# Minibinder design against a clostridial DNA polymerase beta domain protein

The target is the DNA polymerase beta domain protein region from Clostridia.

Target sequence: MSDIKLENYQDIINKVVEELKGLYGDKLRKIVLYGSYAKGTQNEESDIDIAVLVDEDEQVLKDYENKLDEIISEIGYRSFKLISIVDISYQRYMQYKEILPYYKNIENEGIVLYE

Starting binder sequence: NVDNVELSKEEEAELERMEEIFFARAEKKAKRSGGFPDLDKMRRRIRKMFKKLRKKMKKELANQ

Modelled complex:
């Protein structure tokens, strides 16, 4: 194992927020931490679960995928963590946040990192 | 030049073992979550992560 240059959780989160703001620009509506890190039940092997709510149609989100992959892999390699980011259409999230189990989980457990 | 440097057999084996651990975690997560995040996306991202790691290790060897 070579190295981990992002030294702590807060540095990782700060970098994620910075990169996502650069990627989505004025279409970015919200960034939400969920999963074990949001619940405080994480261990050394836990990935970091992020939902990013974007003011784009779901089909348009595919256009961001290559750059999102690059952000995730760059931060992941430097931190030796799997950064699990899912971009979601903001309108679809708001429509289904009380219906779809995955969105309900984000809504119920999530900690807002950026709005 | 990192493009001309090869990792040792032992180094490559260790990277493959670590990458497999990450794949196993992604598979377990996808199974428990009903397919979120998408397993194919997680695997693609893991592969890219380890490609970057390999490149970094080669760069360090080239600088010796």

All structures and effects described here come from computation, and none is an experimental measurement.

## The binder loop and the aromatic patch

The first change is F36I, in the binder's loop, where the phenylalanine rests against target Y102. The variant is a better predicted binder and becomes the template. I36 keeps Y102 and also meets target V86, so a compact, branched side chain probably fits this hydrophobic spot better than a flat ring.

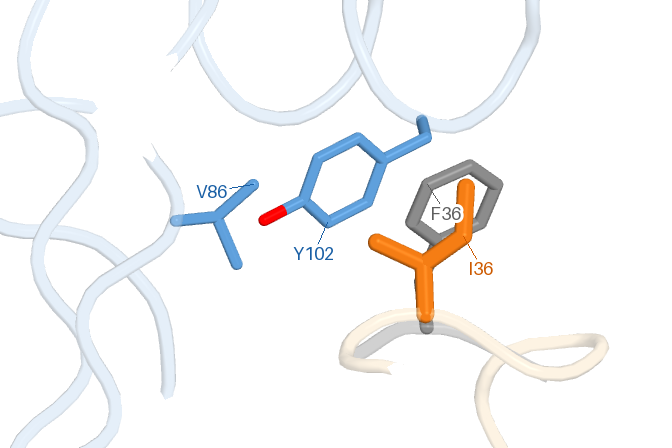
F36I beside target V86 and Y102, with the old side chain in gray, the new one in orange and target residues in blue. In every panel, a dashed line is a polar contact in that particular model; a bond that most other predictions lack is treated as absent in the text.

The next variant combines F22W, K29L and F50L. In binder helix 1, F22 lies against target F80, K81 and L82, and K29 forms salt bridges with target D47 and D49. F50, in helix 2, also touches F80. The variant ranks far lower. W22 retains only F80, L29 touches D47 without a charge to pair with it, and L50 and binder M49 both lose F80. Weaker packing and lost charge pairing may both contribute.

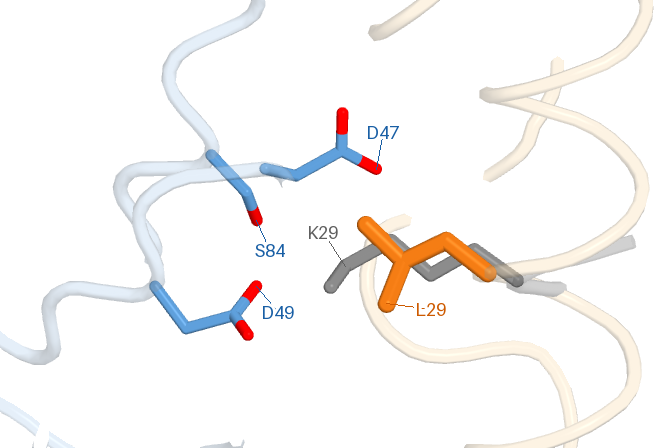
K29L near target D47, D49 and S84.

F22L, M49R and L53Q alter the binder's hydrophobic face. Alongside F22's contacts with target F80 to L82, M49 spans target S73, G76, Y77 and F80, and L53 leans on Y77. This combination underperforms badly in silico, and no reliable binding arrangement emerges. Shrinking one side chain and making its neighbors polar plausibly removes much of the surface that covers the target's aromatic rings.

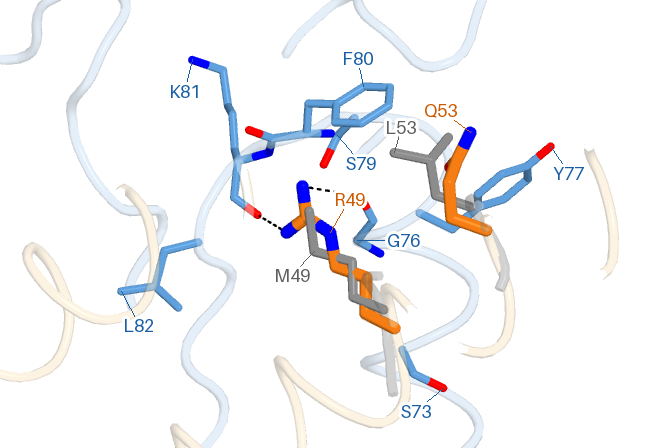
M49R and L53Q near target S73, G76, Y77 and F80.

I36V, L53Y and E60W replace residues that touch target V86 and Y102, touch target Y77, and graze target M1 and D3, respectively. The set is expected to hurt. V36 keeps both partners, while Y53 adds F80 and a hydrogen bond to the Y77 backbone. However, W60 finds no lasting partner, and binder K48 loses its salt bridge to target E70. The added contacts do not guarantee a gain, and no single change can be blamed.

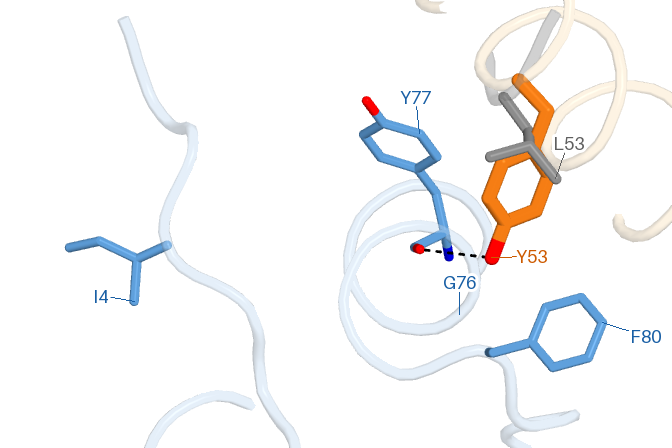
L53Y among target I4, G76, Y77 and F80.

E60D alone shortens the helix 2 glutamate that grazes target M1 and D3. It is inferior by the score. D60 makes no persistent contact, but so faint an interaction hardly explains the drop. Aspartate's weaker preference for helices may play a part.

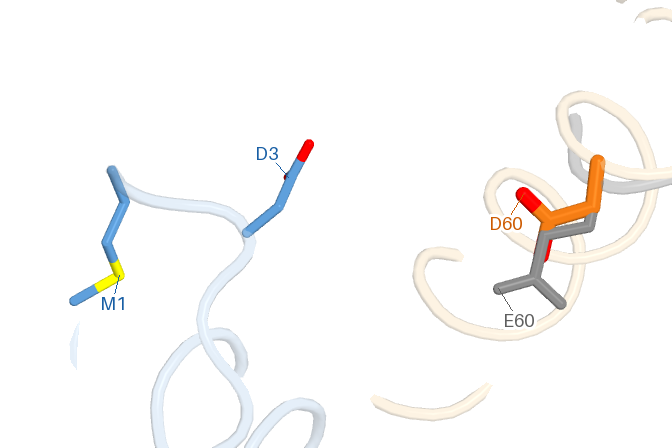
E60D near target M1 and D3.

F22W, K29F and I36M replace the ring on target F80 to L82, the lysine paired with target D47 and D49, and the loop residue on target V86 and Y102. The result is a much poorer predicted binder. W22 keeps all its partners this time, but F29 merely touches D49, M36 loses V86, and the bridge from binder K48 to target E70 disappears. Removing the positive charge beside the aspartates is a plausible cost, though tryptophan may also fit poorly.

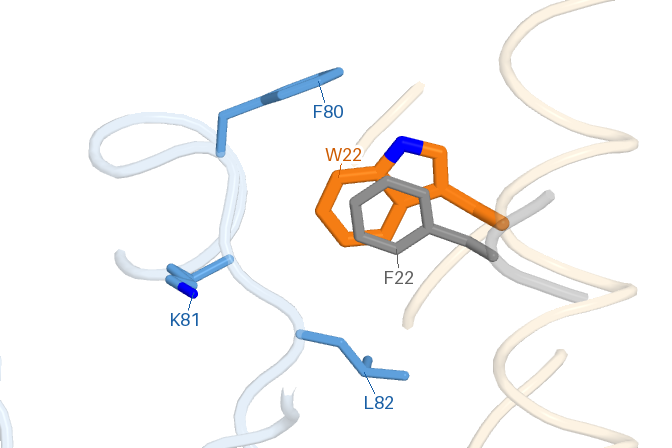
F22W against target F80, K81 and L82.

## The face along the target's acidic helix

Another variant carries F22Y, R45Q, M49K and L53M. Binder F22, M49 and L53 cover the region around target Y77 and F80. R45 forms a salt bridge with target D69, touches I72 and hydrogen bonds to the I85 backbone. The variant ranks far below the template, and its placement on the target is uncertain. As with M49R, a charge in the hydrophobic center is a likely problem, although both variants also change F22.

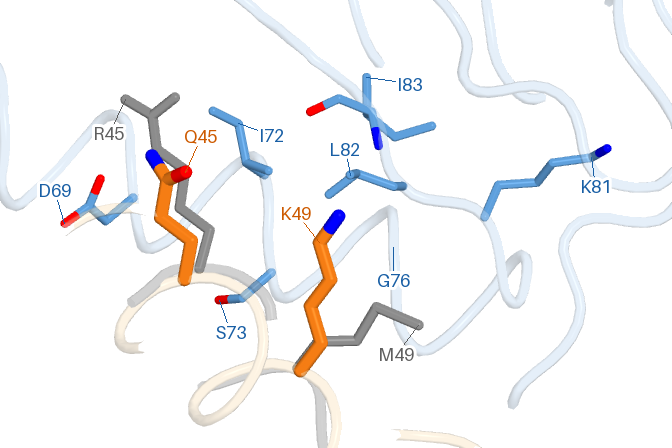
M49K and R45Q near target D69, I72, S73 and G76, with the variant overlaid on the template's pose.

N4D, K41T, K48L and K56Q come next. Binder N4 has no regular partner, and K41 only brushes target E65. K48 pairs with target E70 and touches S73, while K56 pairs with target D3 and touches Y77. This variant outperforms the template in silico, and all its changes are carried forward. L48 lies against D69 and S73, Q56 keeps Y77, and D4 and T41 make no lasting contact. The lost salt bridges are evidently dispensable here. Leucine packing may compensate, but its effect is not isolated.

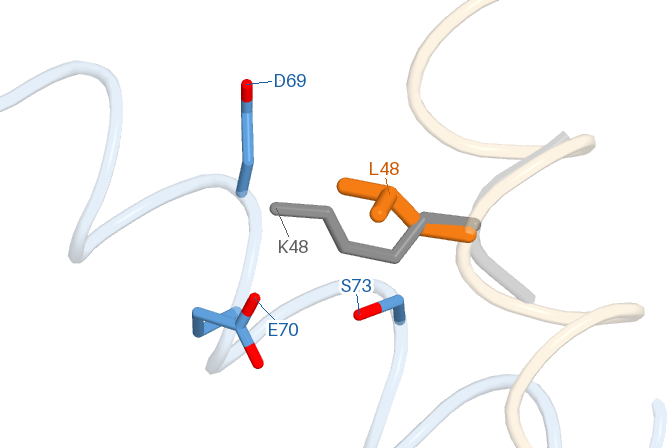
K48L beside target D69, E70 and S73.

M18Q, E20Q and R45N replace a methionine touching target F80, a glutamate with no partner, and the arginine that engages target D69, I72 and I85. The variant ranks higher and becomes the template. Q18 still touches F80, Q20 stays free, and N45 keeps only I72. Binder M42 now reaches target L82, while L48 loses D69. A smaller residue at 45 may let the helix settle differently, but the contacts do not clearly explain the gain.

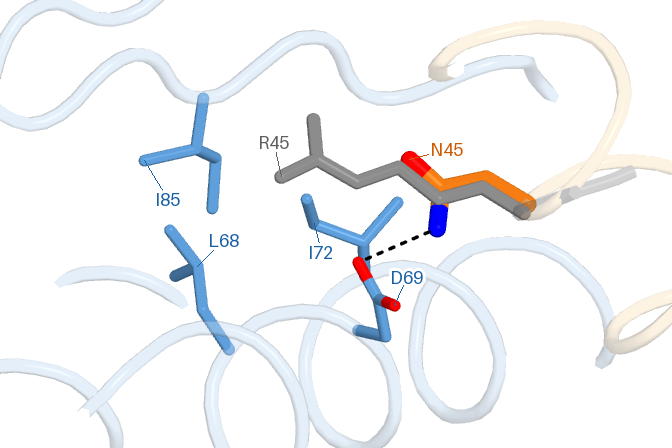
R45N near target L68, D69, I72 and I85.

F22H, R25K, I46L and M49I all affect contact residues. Binder F22 and I46 share target L82, R25 forms a salt bridge with target E45, and M49 stretches from target S73 to F80. These changes are expected to hurt severely, and no dependable complex is predicted. Histidine is more polar than phenylalanine, and the aliphatic swaps alter shape, so the center may need a precise fit as well as hydrophobicity.

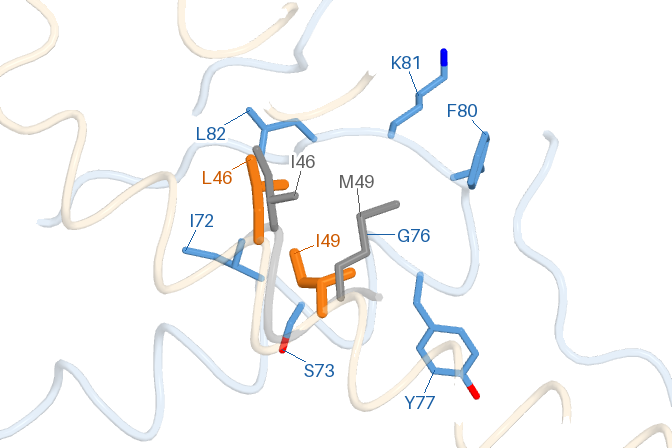
M49I and I46L near target S73, Y77, F80 and L82, with the variant overlaid on the template's pose.

## Outer positions and the interface rim

E19K, F23L and R47K change binder residues that have no persistent contact with the target. The variant ranks about level with the template, which is retained. The new residues also stay clear of the target. Elsewhere, binder K52 gains hydrogen bonds to target S73 and the E70 backbone but loses its packing against E74, and F22 slips off target L82. These shifts appear to matter little overall.

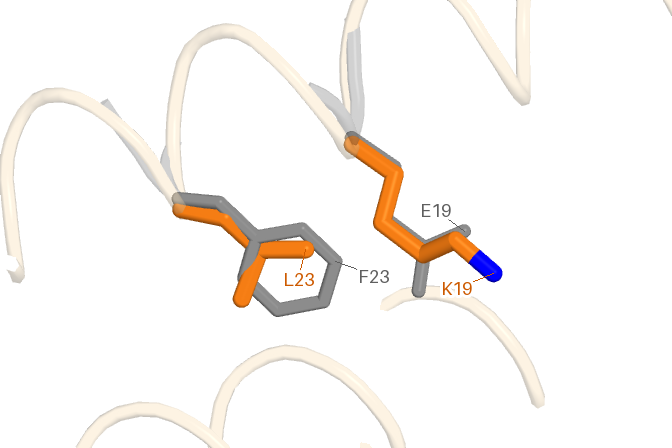
E19K and F23L, with no target residue close enough to be drawn.

E11I, K28R and D38S likewise involve residues without regular partners, in helix 1 and the loop. Predicted binding is essentially unchanged, and the changes are not kept. None of the new side chains engages the target, which probably explains the tolerance, and binder K52 rearranges as in the previous variant.

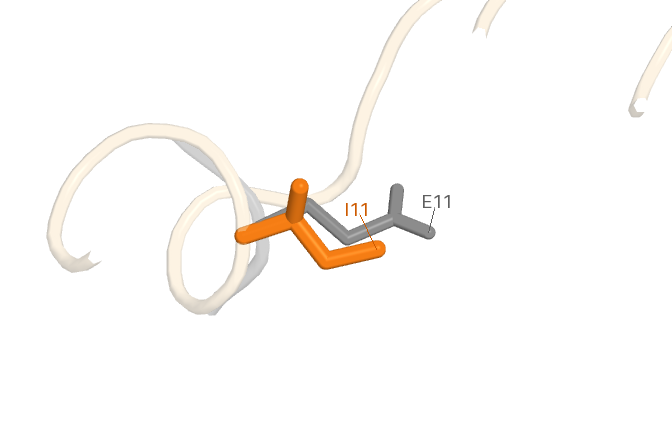
E11I, with no target residue near enough to show.

M42T, R44N and Q56L lie along helix 2. M42 touches target L82, R44 forms salt bridges with target E65 and D69, and Q56 rests on target Y77. The variant is a poorer predicted binder. L56 keeps Y77, but T42 only brushes L82 and N44 only brushes D69. Binder I36 also loses target V86, M49 moves from F80 toward L82, and L48 gains contact with S73. The loss of R44's charge pairing is a reasonable suspect.

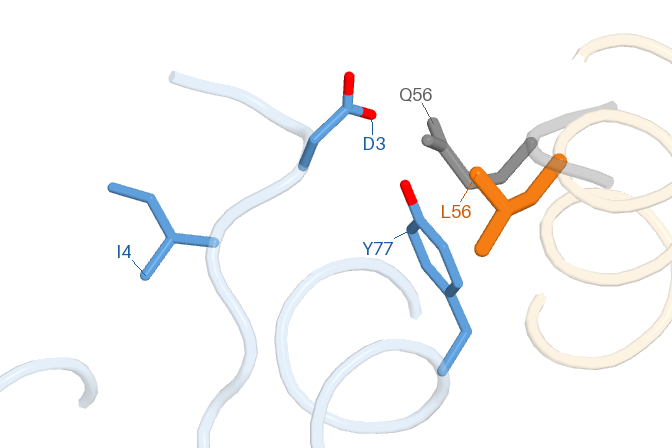
Q56L near target D3, I4 and Y77.

D40A removes a helix 2 carboxylate that has no lasting partner on the target. It makes no appreciable difference by the score, and the template stands. A40 is equally uninvolved, suggesting that the interface does not need this charge.

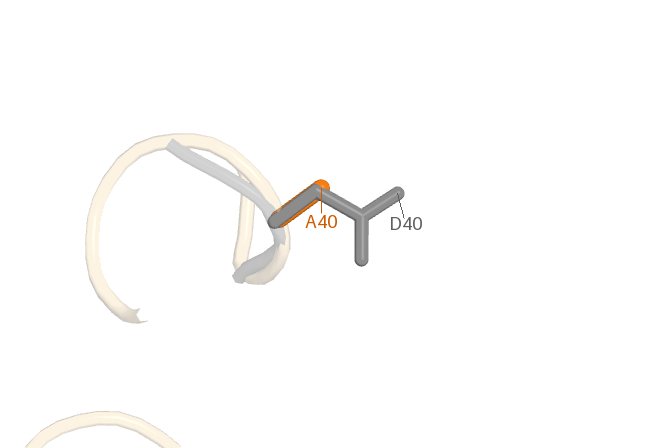
D40A, with no target residue within drawing distance.

## Charged contacts around the hydrophobic center

R25K, I36V, M42L and L61K change the residue paired with target E45, the one on target V86 and Y102, the one on target L82, and one with no partner. The variant performs about like the template in silico and is not adopted. K25 preserves the salt bridge and adds a hydrogen bond to the E45 backbone, and binder Q56 gains one to target Y77. V36 loses V86, L42 loses L82, and K61 stays free. Lysine thus seems adequate at 25, and the lost contacts are either minor or offset.

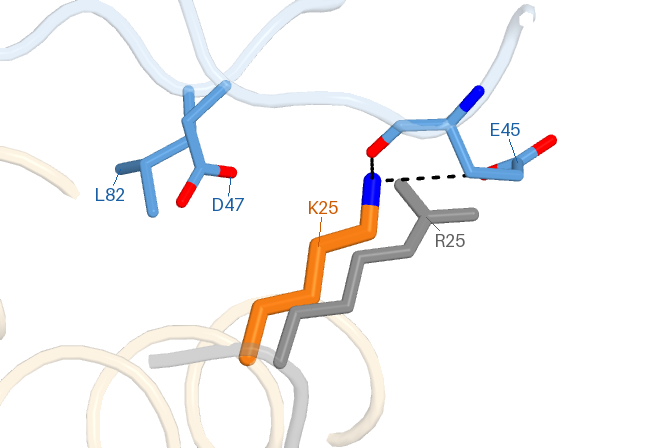
R25K near target E45, D47 and L82.

In F22W, R25E, P37V and R44E, the original ring covers target F80 to L82 and the proline touches target V86. The arginines pair with target E45 and with E65 and D69, respectively. The variant is far inferior by the score, with no trustworthy binding position. Both charge reversals would set carboxylates against carboxylates, so repulsion probably adds to any cost of altering the ring and loop.

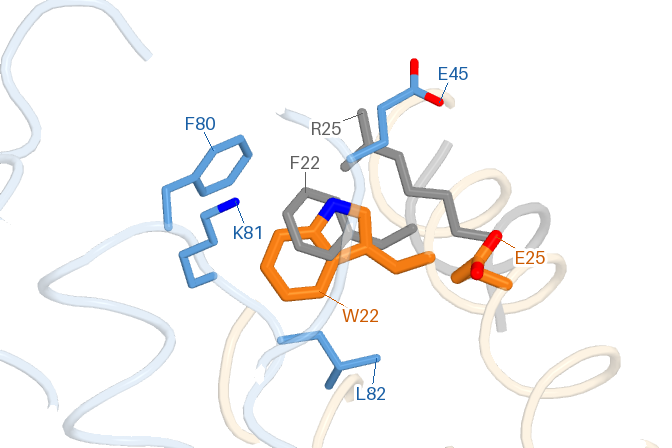
F22W and R25E near target E45, F80, K81 and L82.

F22N, I36V and R44K revisit the contacts with target F80 to L82, V86 and Y102, and E65 and D69. The variant ranks much lower, and its bound arrangement is unresolved. V36 has appeared in a variant that held level, and K44 keeps the positive charge. That leaves the loss of the aromatic ring at 22 as the likeliest cause.

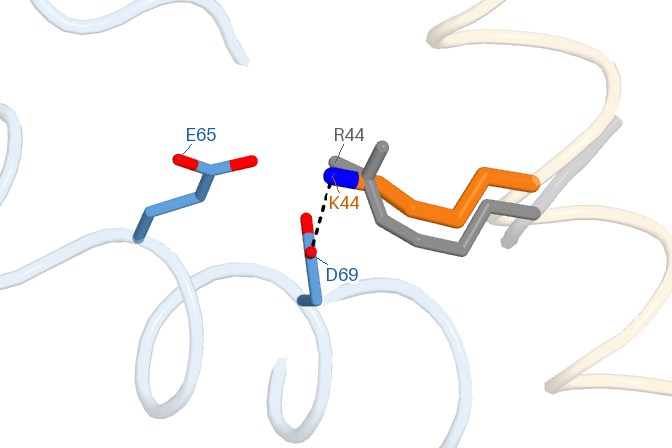
R44K near target E65 and D69.

R25Y, K52F and Q56R replace the partner of target E45, a lysine that bridges target E70 and E74 while touching S73 and Y77, and the glutamine on Y77. The combination is expected to hurt greatly, and it yields no credible complex. F22 and M49 are intact, which suggests that the hydrophobic center is not enough once aromatic rings replace these charge partners.

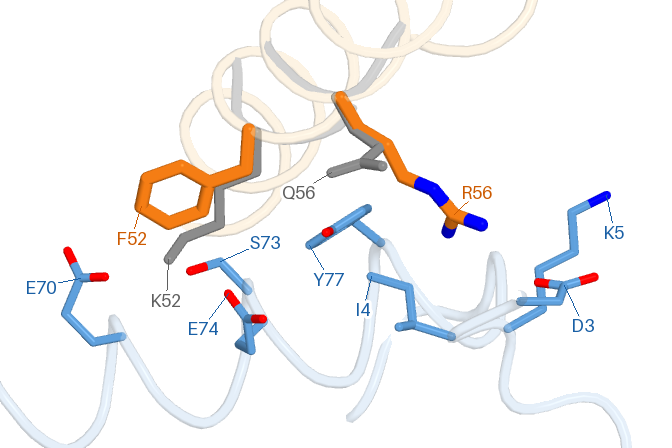
K52F and Q56R near target D3, E70, E74 and Y77, with the variant overlaid on the template's pose.

## What the target wants from a binder

The best design is the template that gained M18Q, E20Q and R45N on top of F36I, N4D, K41T, K48L and K56Q. It ranks far above the starting binder, and its interface is predicted with confidence.

Final binder sequence: NVDDVELSKEEEAELERQEQIFFARAEKKAKRSGGIPDLDTMRRNIRLMFKKLRKQMKKELANQ

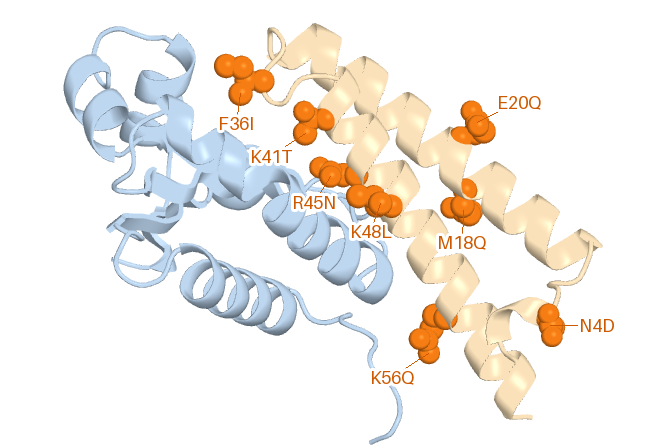
The final complex, with the target in pale blue, the binder in pale orange and side chains that differ from the start as orange spheres.

The predictions favor hydrophobic cover for target Y77, F80 and L82, supplied by binder F22, I46, M49, F50 and L53. Every variant that changes F22 or M49 ranks far lower, although neither is ever changed alone. In the loop, isoleucine at 36 is preferred to phenylalanine, and it joins P37 against target V86 while also touching Y102.

Around this center, the predictions favor positive side chains facing the target's acidic groups: arginine or lysine at binder 25 for E45, K29 for D47 and D49, R44 for E65 and D69, and K52 for E70 and E74. Not every salt bridge is needed, since the best design has neutral residues at 45, 48 and 56. Positions away from the target, such as 11, 19, 38 and 40, appear tolerant.

The changes to avoid, by these predictions, are replacing F22, putting a charge at 49, removing or reversing the positive charge at 25, 29, 44 or 52, and shortening E60 to aspartate.